# Design review: a minibinder against a DUF1854 domain-containing protein

The binder covers a surface of the DUF1854 domain-containing protein where hydrophobic side chains from strands and a helix lie among acidic residues.

Target sequence: MTRSDWIEHRRPDGELVGWLEPDGDGFHVVDLLGRRHTSAPVDYAEAERALEELGIGYLADRYSLQLEDGTERRVRISEVSLEGVVVLADDFGTAAVIGANPDSYELPFPAPAELRSLDAASLPRDLLP

Starting binder, 87 residues: SVKERITERLKRLLIRVFREILGGRPEVEAQVTKHGNFLIEVREGENKLVMFFNPRKKTLQLVGPKAEERAEEVLREAVRAYEEVTQ

The two are predicted to dock like this:
């Protein structure tokens, strides 16, 4: 489901980087997992700058997914869209097993809090005052 | 509709300003937010000029080449375009 008033921000090559979510005369910064990176709206130029600084590299982070039984499993992001987020089990990082079919988990958009980056030093934060 | 008529005038305004600064034949995109604010983006290649206009508060954010120099004029013209359609 497309958020009707979100404004797409794309690189010049057409690659989607995230969205600006209007809030009055300002904008919130929303990443490709649907996570907001602003506590208060900022102006247009600041929002664009924050998205460019954030980039999309966090999609390649190592992630944990907290399962319904409370245990955590290492996963990697396979697909993201407004319809949802697909992650794959990644117990050994880059798997070397030919023909293996890793477990797949279909998550809602925005990505639930149960999906957390393990590269905490690079976690998004409010980049604006 | 009224919003569409205003939008088309704002598109023409920003295209004109872009061409005065950089020349060329830019493309334009526009959105109206749920709060009734207008976002207009004019682009050719890697050059772009973006206007975010609040017609009720009569405020404007202009981003791009010569934006600081041109912002007051663009605001004045945007307000005029809005008022000519709504009044």
């Amino acid at each position: 489901m497309t958020r009707s008033d979100w404004i797409e921000h794309r690189r010049p090559d057409g690659e989607l980087v995230g969205w600006l979510e209007p809030d009055g005369d300002g904008f919130h910064v929303v990443d490709l997992l649907g996570r907001r990176h602003t506590s208060a709206p900022v102006d247009y130029a600041e929002a664009e700058r924050a998205l460019e600084e954030l980039g999309i590299g966090y999609l390649a982070d190592r992630y944990s997914l907290q399962l319904e039984d409370g245990t955590e499993r290492r996963v990697r992001i396979s697909e993201v869209s407004l319809e949802g987020v697909v992650v794959l089990a990644d117990d050994f990082g880059t798997a070397a097993v030919i023909g293996a079919n890793p477990d797949s988990y279909e998550l809602p958009f925005p990505a639930p809090a149960e999906l957390r980056s393990l590269d905490a030093a690079s976690l998004p934060r409010d980049l604006l005052p | 509709s009224v919003k569409e008529r205003i939008t088309e005038r704002l598109k023409r305004l920003l295209i004109r300003v872009f061409r005065e600064i950089l020349g060329g034949r830019p493309e334009v995109e526009a959105q109206v937010t749920k709060h009734g604010n207008f976002l207009i983006e004019v682009r050719e290649g890697e050059n772009k000029l973006v206007m975010f206009f609040n017609p009720r508060k009569k405020t404007l954010q202009l981003v791009g080449p010569k934006a600081e120099e041109r912002a007051e004029e663009v605001l004045r013209e945007a307000v005029r375009a809005y008022e000519e359609v709504t009044q």

Target I7, P22, F27, Y44 and A45 offer nonpolar surface, while target D5, E48 and the loop carrying G24 and D25 offer polar partners. The binder meets them with four strands and nearby loops. All structures and outcomes here are computed predictions, plausible but untested by experiment. Each round applies one or two swaps to the parent, the best design so far. Residues belong to the binder unless marked as the target's.

## The strands facing the target's helix and acidic loop

Round 1 tries E41W+K48Y, which ranks far lower than the starting design. In the parent, E41 on strand 2 only grazes target Y44, and K48 on strand 3 forms a salt bridge with target E48. The variant cannot be placed reliably on the target. Losing the charge pair or adding two bulky rings could be responsible.

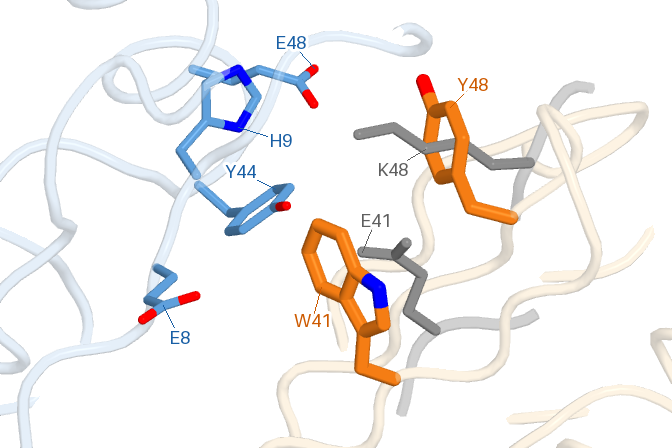
E41W+K48Y, with old side chains in gray, new ones in orange, and target E8, H9, Y44 and E48 in blue. Each close-up shows one of several predicted models, with close polar atoms joined by dashes; some don't hold up in repeat predictions, and the text doesn't count them.

Round 2 makes F52Y on strand 3, and the result is expected to be a much stronger binder. The ring still rests against target D25 and F27, and the residue now hydrogen-bonds to the backbone of target G24. H35 also gains a bond to that backbone, and V63 gains contact with target Y44. The added hydroxyl plausibly anchors the target loop without sacrificing aromatic packing. Y52 is carried forward.

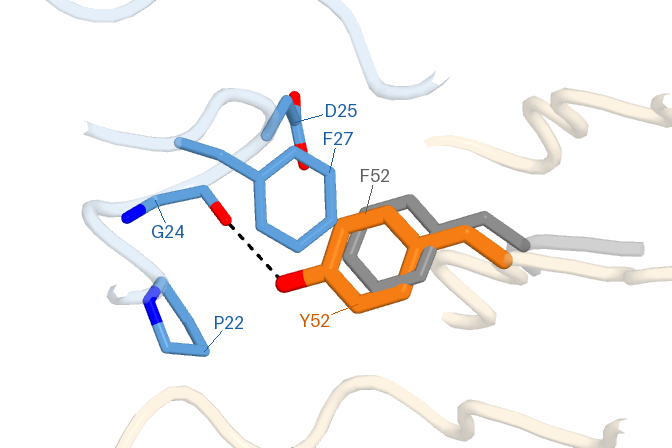
F52Y beside target P22, G24, D25 and F27.

In round 3, K48R is predicted to be deleterious. Both side chains form the salt bridge with target E48, so the contacts do not explain the drop. Positive charge alone seems insufficient here, and lysine stays.

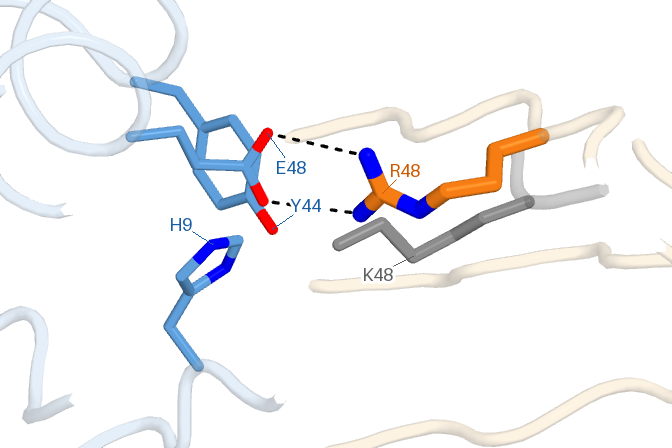
K48R with target H9, Y44 and E48.

Q61R, on strand 4, ranks far lower in round 4. The glutamine hydrogen-bonds to the target backbone at D25 and Y44 and lies against target D43, linking loop and helix. With arginine, no dependable complex emerges. Despite the acidic surroundings, this site probably needs the shorter amide, which can both donate and accept hydrogen bonds.

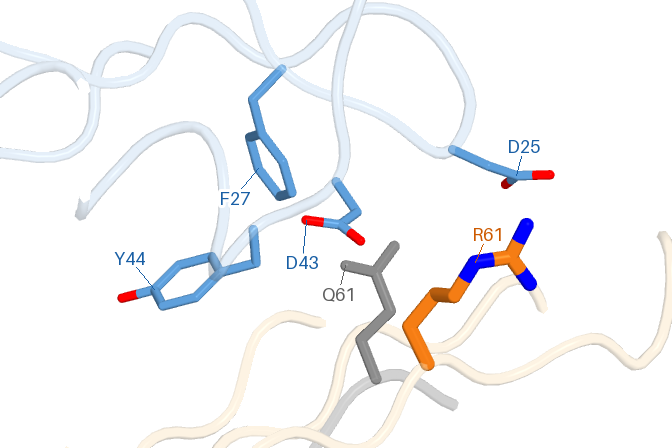
Q61R among target D25, F27, D43 and Y44.

Round 5 combines T33Y+Q61K and is far inferior by the score. The parent's T33, on strand 1, sits against target P22, but the variant's placement is too uncertain to assign contacts. Losing the Q61 amide again is a likely cause, though the larger ring at 33 may contribute.

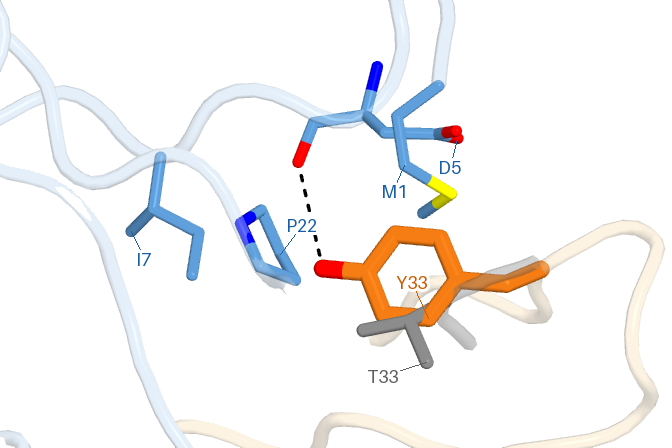
T33Y near target M1, D5, I7 and P22.

With Y52M+V63H, round 6 is expected to give a much weaker binder. No trustworthy bound arrangement is found. Methionine lacks the ring and hydroxyl with which Y52 engages target G24, D25 and F27. On strand 4, histidine puts a larger, polar group where valine meets target Y44 and A45. Either swap could account for the loss.

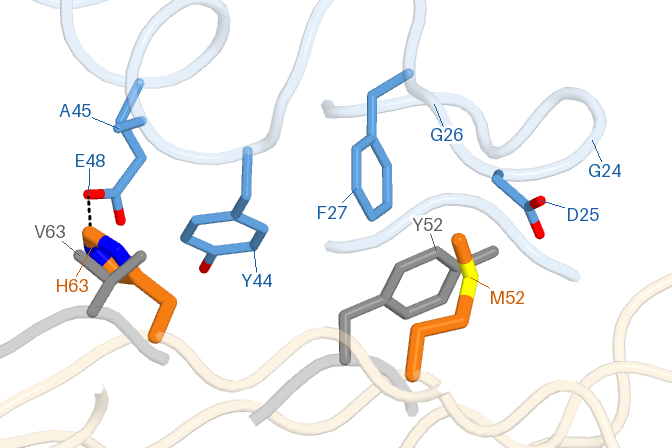
Y52M+V63H with target G24, D25, F27, Y44 and A45.

Round 7, Q31L+N37R, ranks far below the parent. Q31 on strand 1 only brushes target S4 through I7, whereas N37 on strand 2 hydrogen-bonds to target D25 and the backbone of target G24. The variant's position is unresolved. A long arginine may disrupt those close bonds, but its effect is not isolated.

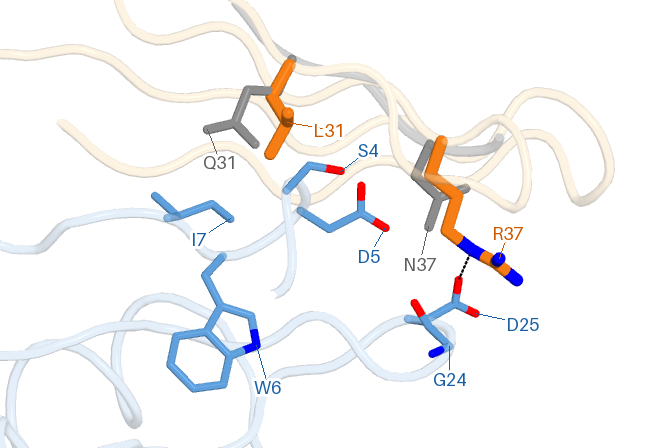
Q31L+N37R with target S4 through I7, G24 and D25.

In round 8, T33L+V63S is predicted to be strongly deleterious. Leucine keeps the contact with target P22. Serine gives up valine's packing against target Y44 and A45, and only skims target A45 and E48. H35 also loses its hold on target D23 and G24. The interface appears to loosen at both helix and loop, and neither swap can be blamed alone.

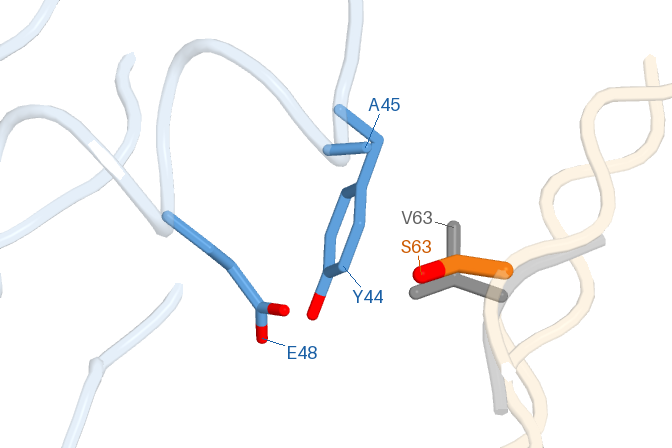
V63S beside target Y44, A45 and E48.

## Strand 4 and its flanking loops

K66R, the loop swap of round 9, is predicted to be neutral. Neither residue keeps a lasting contact with the target, which probably explains the indifference. The parent is retained.

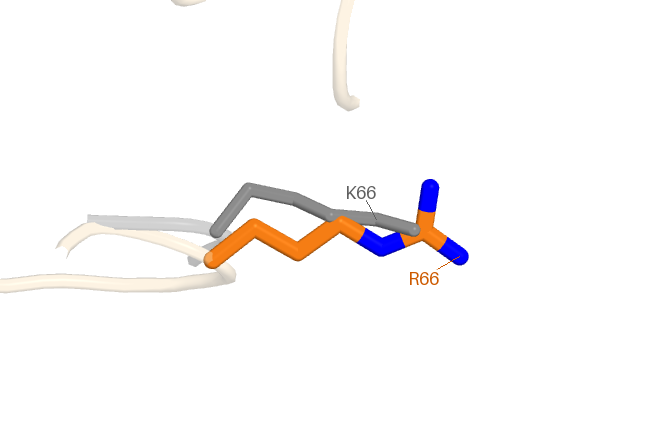
K66R, with no target residue near enough to be drawn.

Round 10 tests V63I, which is inferior by the score. Valine touches both target Y44 and A45, while isoleucine keeps only Y44. The extra carbon may spoil a close fit against the helix, suggesting that size matters here as well as hydrophobicity.

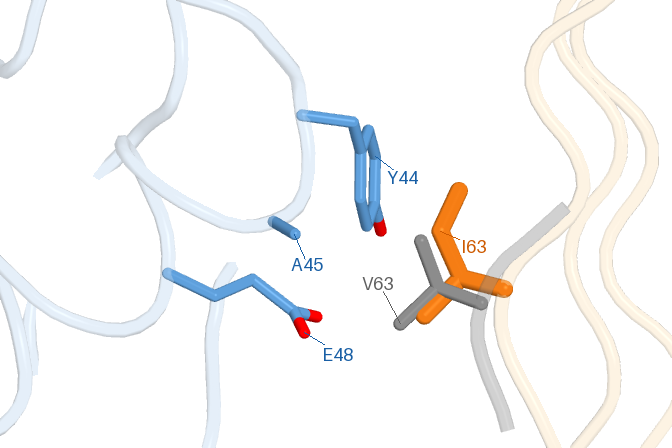
V63I beside target Y44, A45 and E48.

In round 11, K57N ranks about level with the parent. This loop position trades a salt bridge with target D25 for a hydrogen bond to the same residue, and N54 gains packing there. The new contacts may offset the lost charge pair. The swap is not kept.

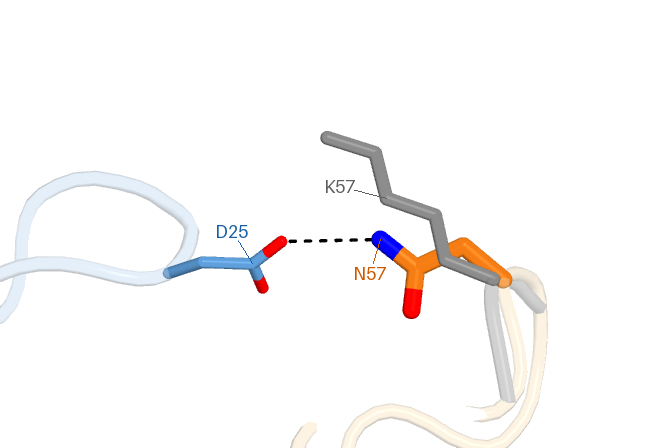
K57N next to target D25.

## The side facing the target's N-terminal segment

Round 12 introduces Q31Y+E41R, and the design ranks higher. Y31 lies against target I7, where glutamine made only glancing contact. R41 hydrogen-bonds to target Y44, which glutamate scarcely reached, and to the backbone of target E8. K34 exchanges its packing and backbone hydrogen bond with target D5 for a salt bridge, and V63 loses contact with target Y44. More nonpolar coverage and a positive charge facing an acidic surface could both help, and their shares are unknown. Both swaps pass into the new parent.

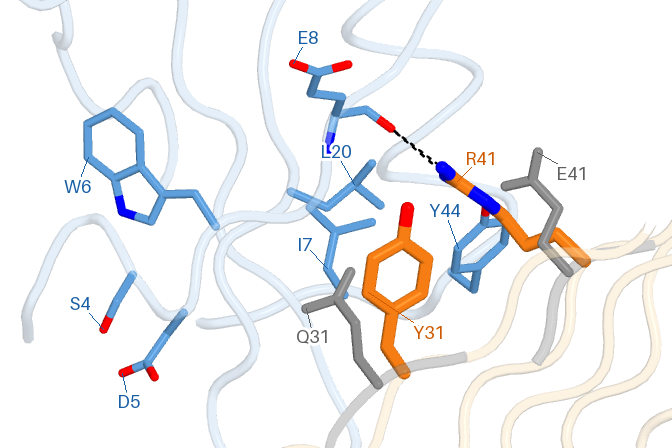
Q31Y+E41R with target D5, I7, E8, L20 and Y44.

Round 13's K34W+V50L is expected to be a far weaker binder. Loop residue 34 loses its salt bridge with target D5 and leans on target M1 instead. On strand 3, leucine meets target Y44 as valine does, but L39 on strand 2 shifts from target I7 to target F27. The lost charge pair, the rearranged hydrophobic center or both may be at fault.

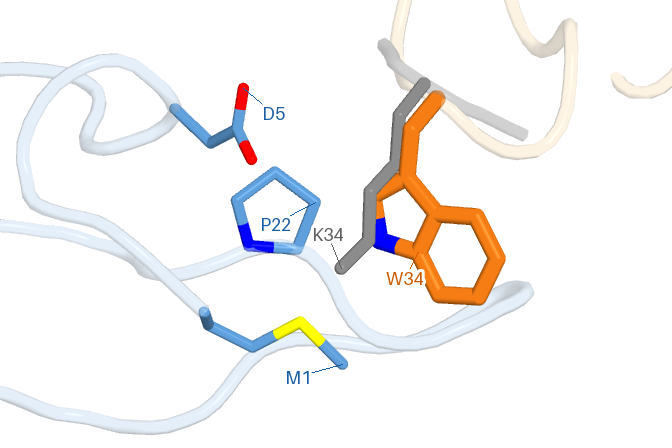
K34W near target M1, D5 and P22.

## Around the target's D23 to D25 turn

Y31I+N37D ranks much lower in round 14. Isoleucine preserves contact with target I7, but aspartate replaces the N37 hydrogen bonds with a negative charge close to target D25. Y52 loses its bond to target G24 and its packing against target D25, and T33 parts from target P22. Repulsion at the loop is the likeliest reading, although Y31I may share the cost.

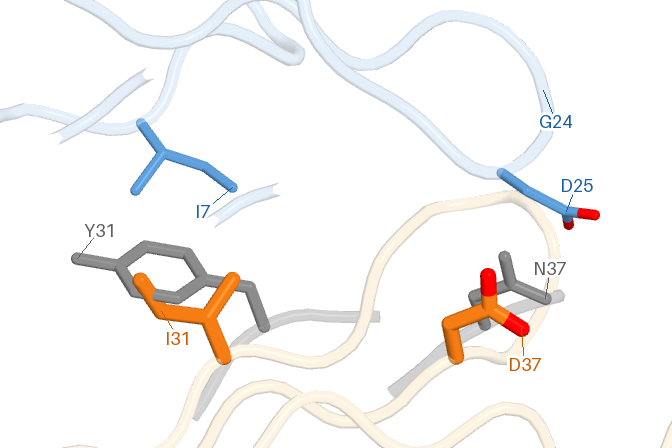
Y31I+N37D with target I7, G24 and D25.

Round 15 pairs V32L+H35D and leaves the ranking essentially unchanged. Position 32 on strand 1 has no persistent target contact with either side chain. Loop residue H35 rests against target D23 and G24; aspartate keeps the G24 contact and hydrogen-bonds to its backbone, but brings like charge near target D23. The parent stands.

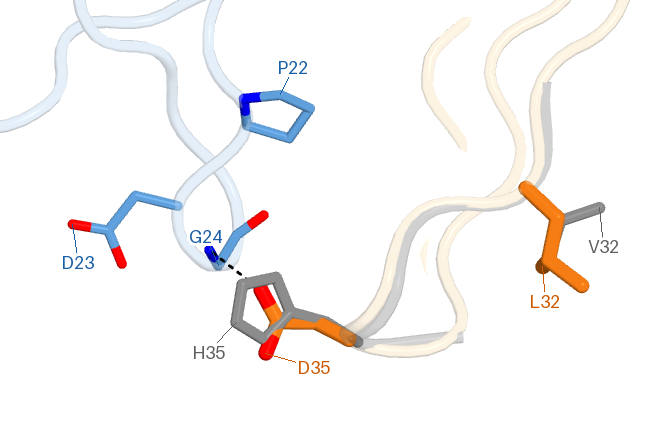
V32L+H35D with target P22, D23 and G24.

H35D alone, in round 16, is predicted to be neutral. Aspartate makes the same contacts as in the paired swap, so V32L is unlikely to be masking an effect. The bond to target G24 may balance repulsion from target D23. Histidine stays.

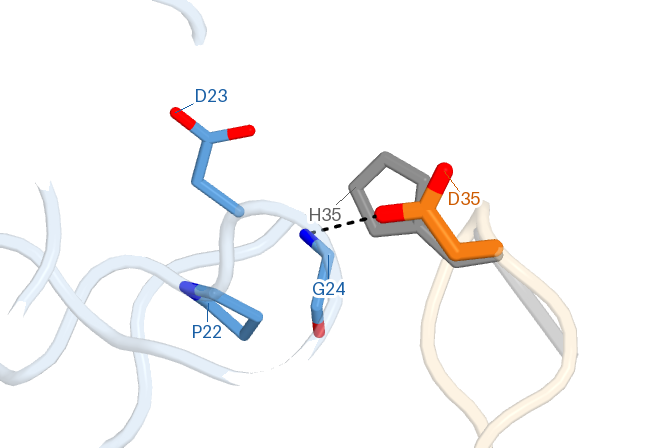
H35D beside target P22, D23 and G24.

## The whole interface

The best design carries Q31Y+E41R+F52Y. It ranks far higher than the start, and its interface is predicted with confidence.

Final sequence: SVKERITERLKRLLIRVFREILGGRPEVEAYVTKHGNFLIRVREGENKLVMYFNPRKKTLQLVGPKAEERAEEVLREAVRAYEEVTQ

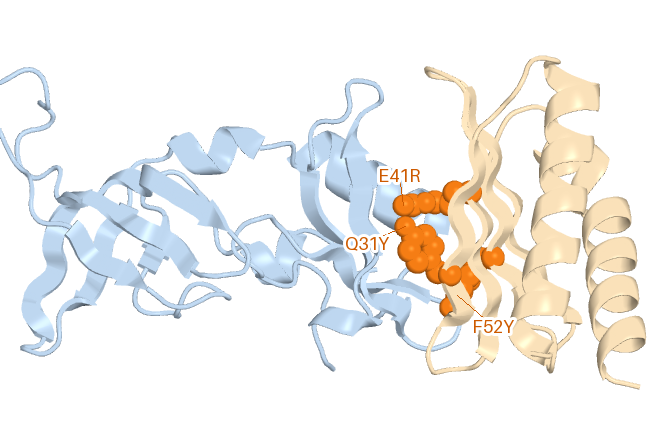
The final complex, with the target in pale blue, the binder in pale orange and side chains that differ from the start as orange spheres.

The predictions favor uncharged hydrogen-bonding groups around target G24 and D25: tyrosine at 52 and amides at 37 and 61, supported by N54. They favor compact valine at 63 against the target helix, alongside the nonpolar contacts of T33, L39 and V50. Lysines at 34 and 48 pair with target D5 and E48, and Y31 and R41 are favored together along the target's N-terminal strand. Positions 32, 35, 57 and 66 tolerate the swaps tried.

The predictions argue against a long basic residue at 61, arginine at 48 and isoleucine at 63. Less certainly, because the evidence comes from paired swaps, they disfavor either charge at 37, polar residues at 63, loss of the ring at 52, and aromatics in place of K34 or K48. On this acidic surface, added positive charge appears useful only where it leaves the close hydrogen bonds to the target loop intact.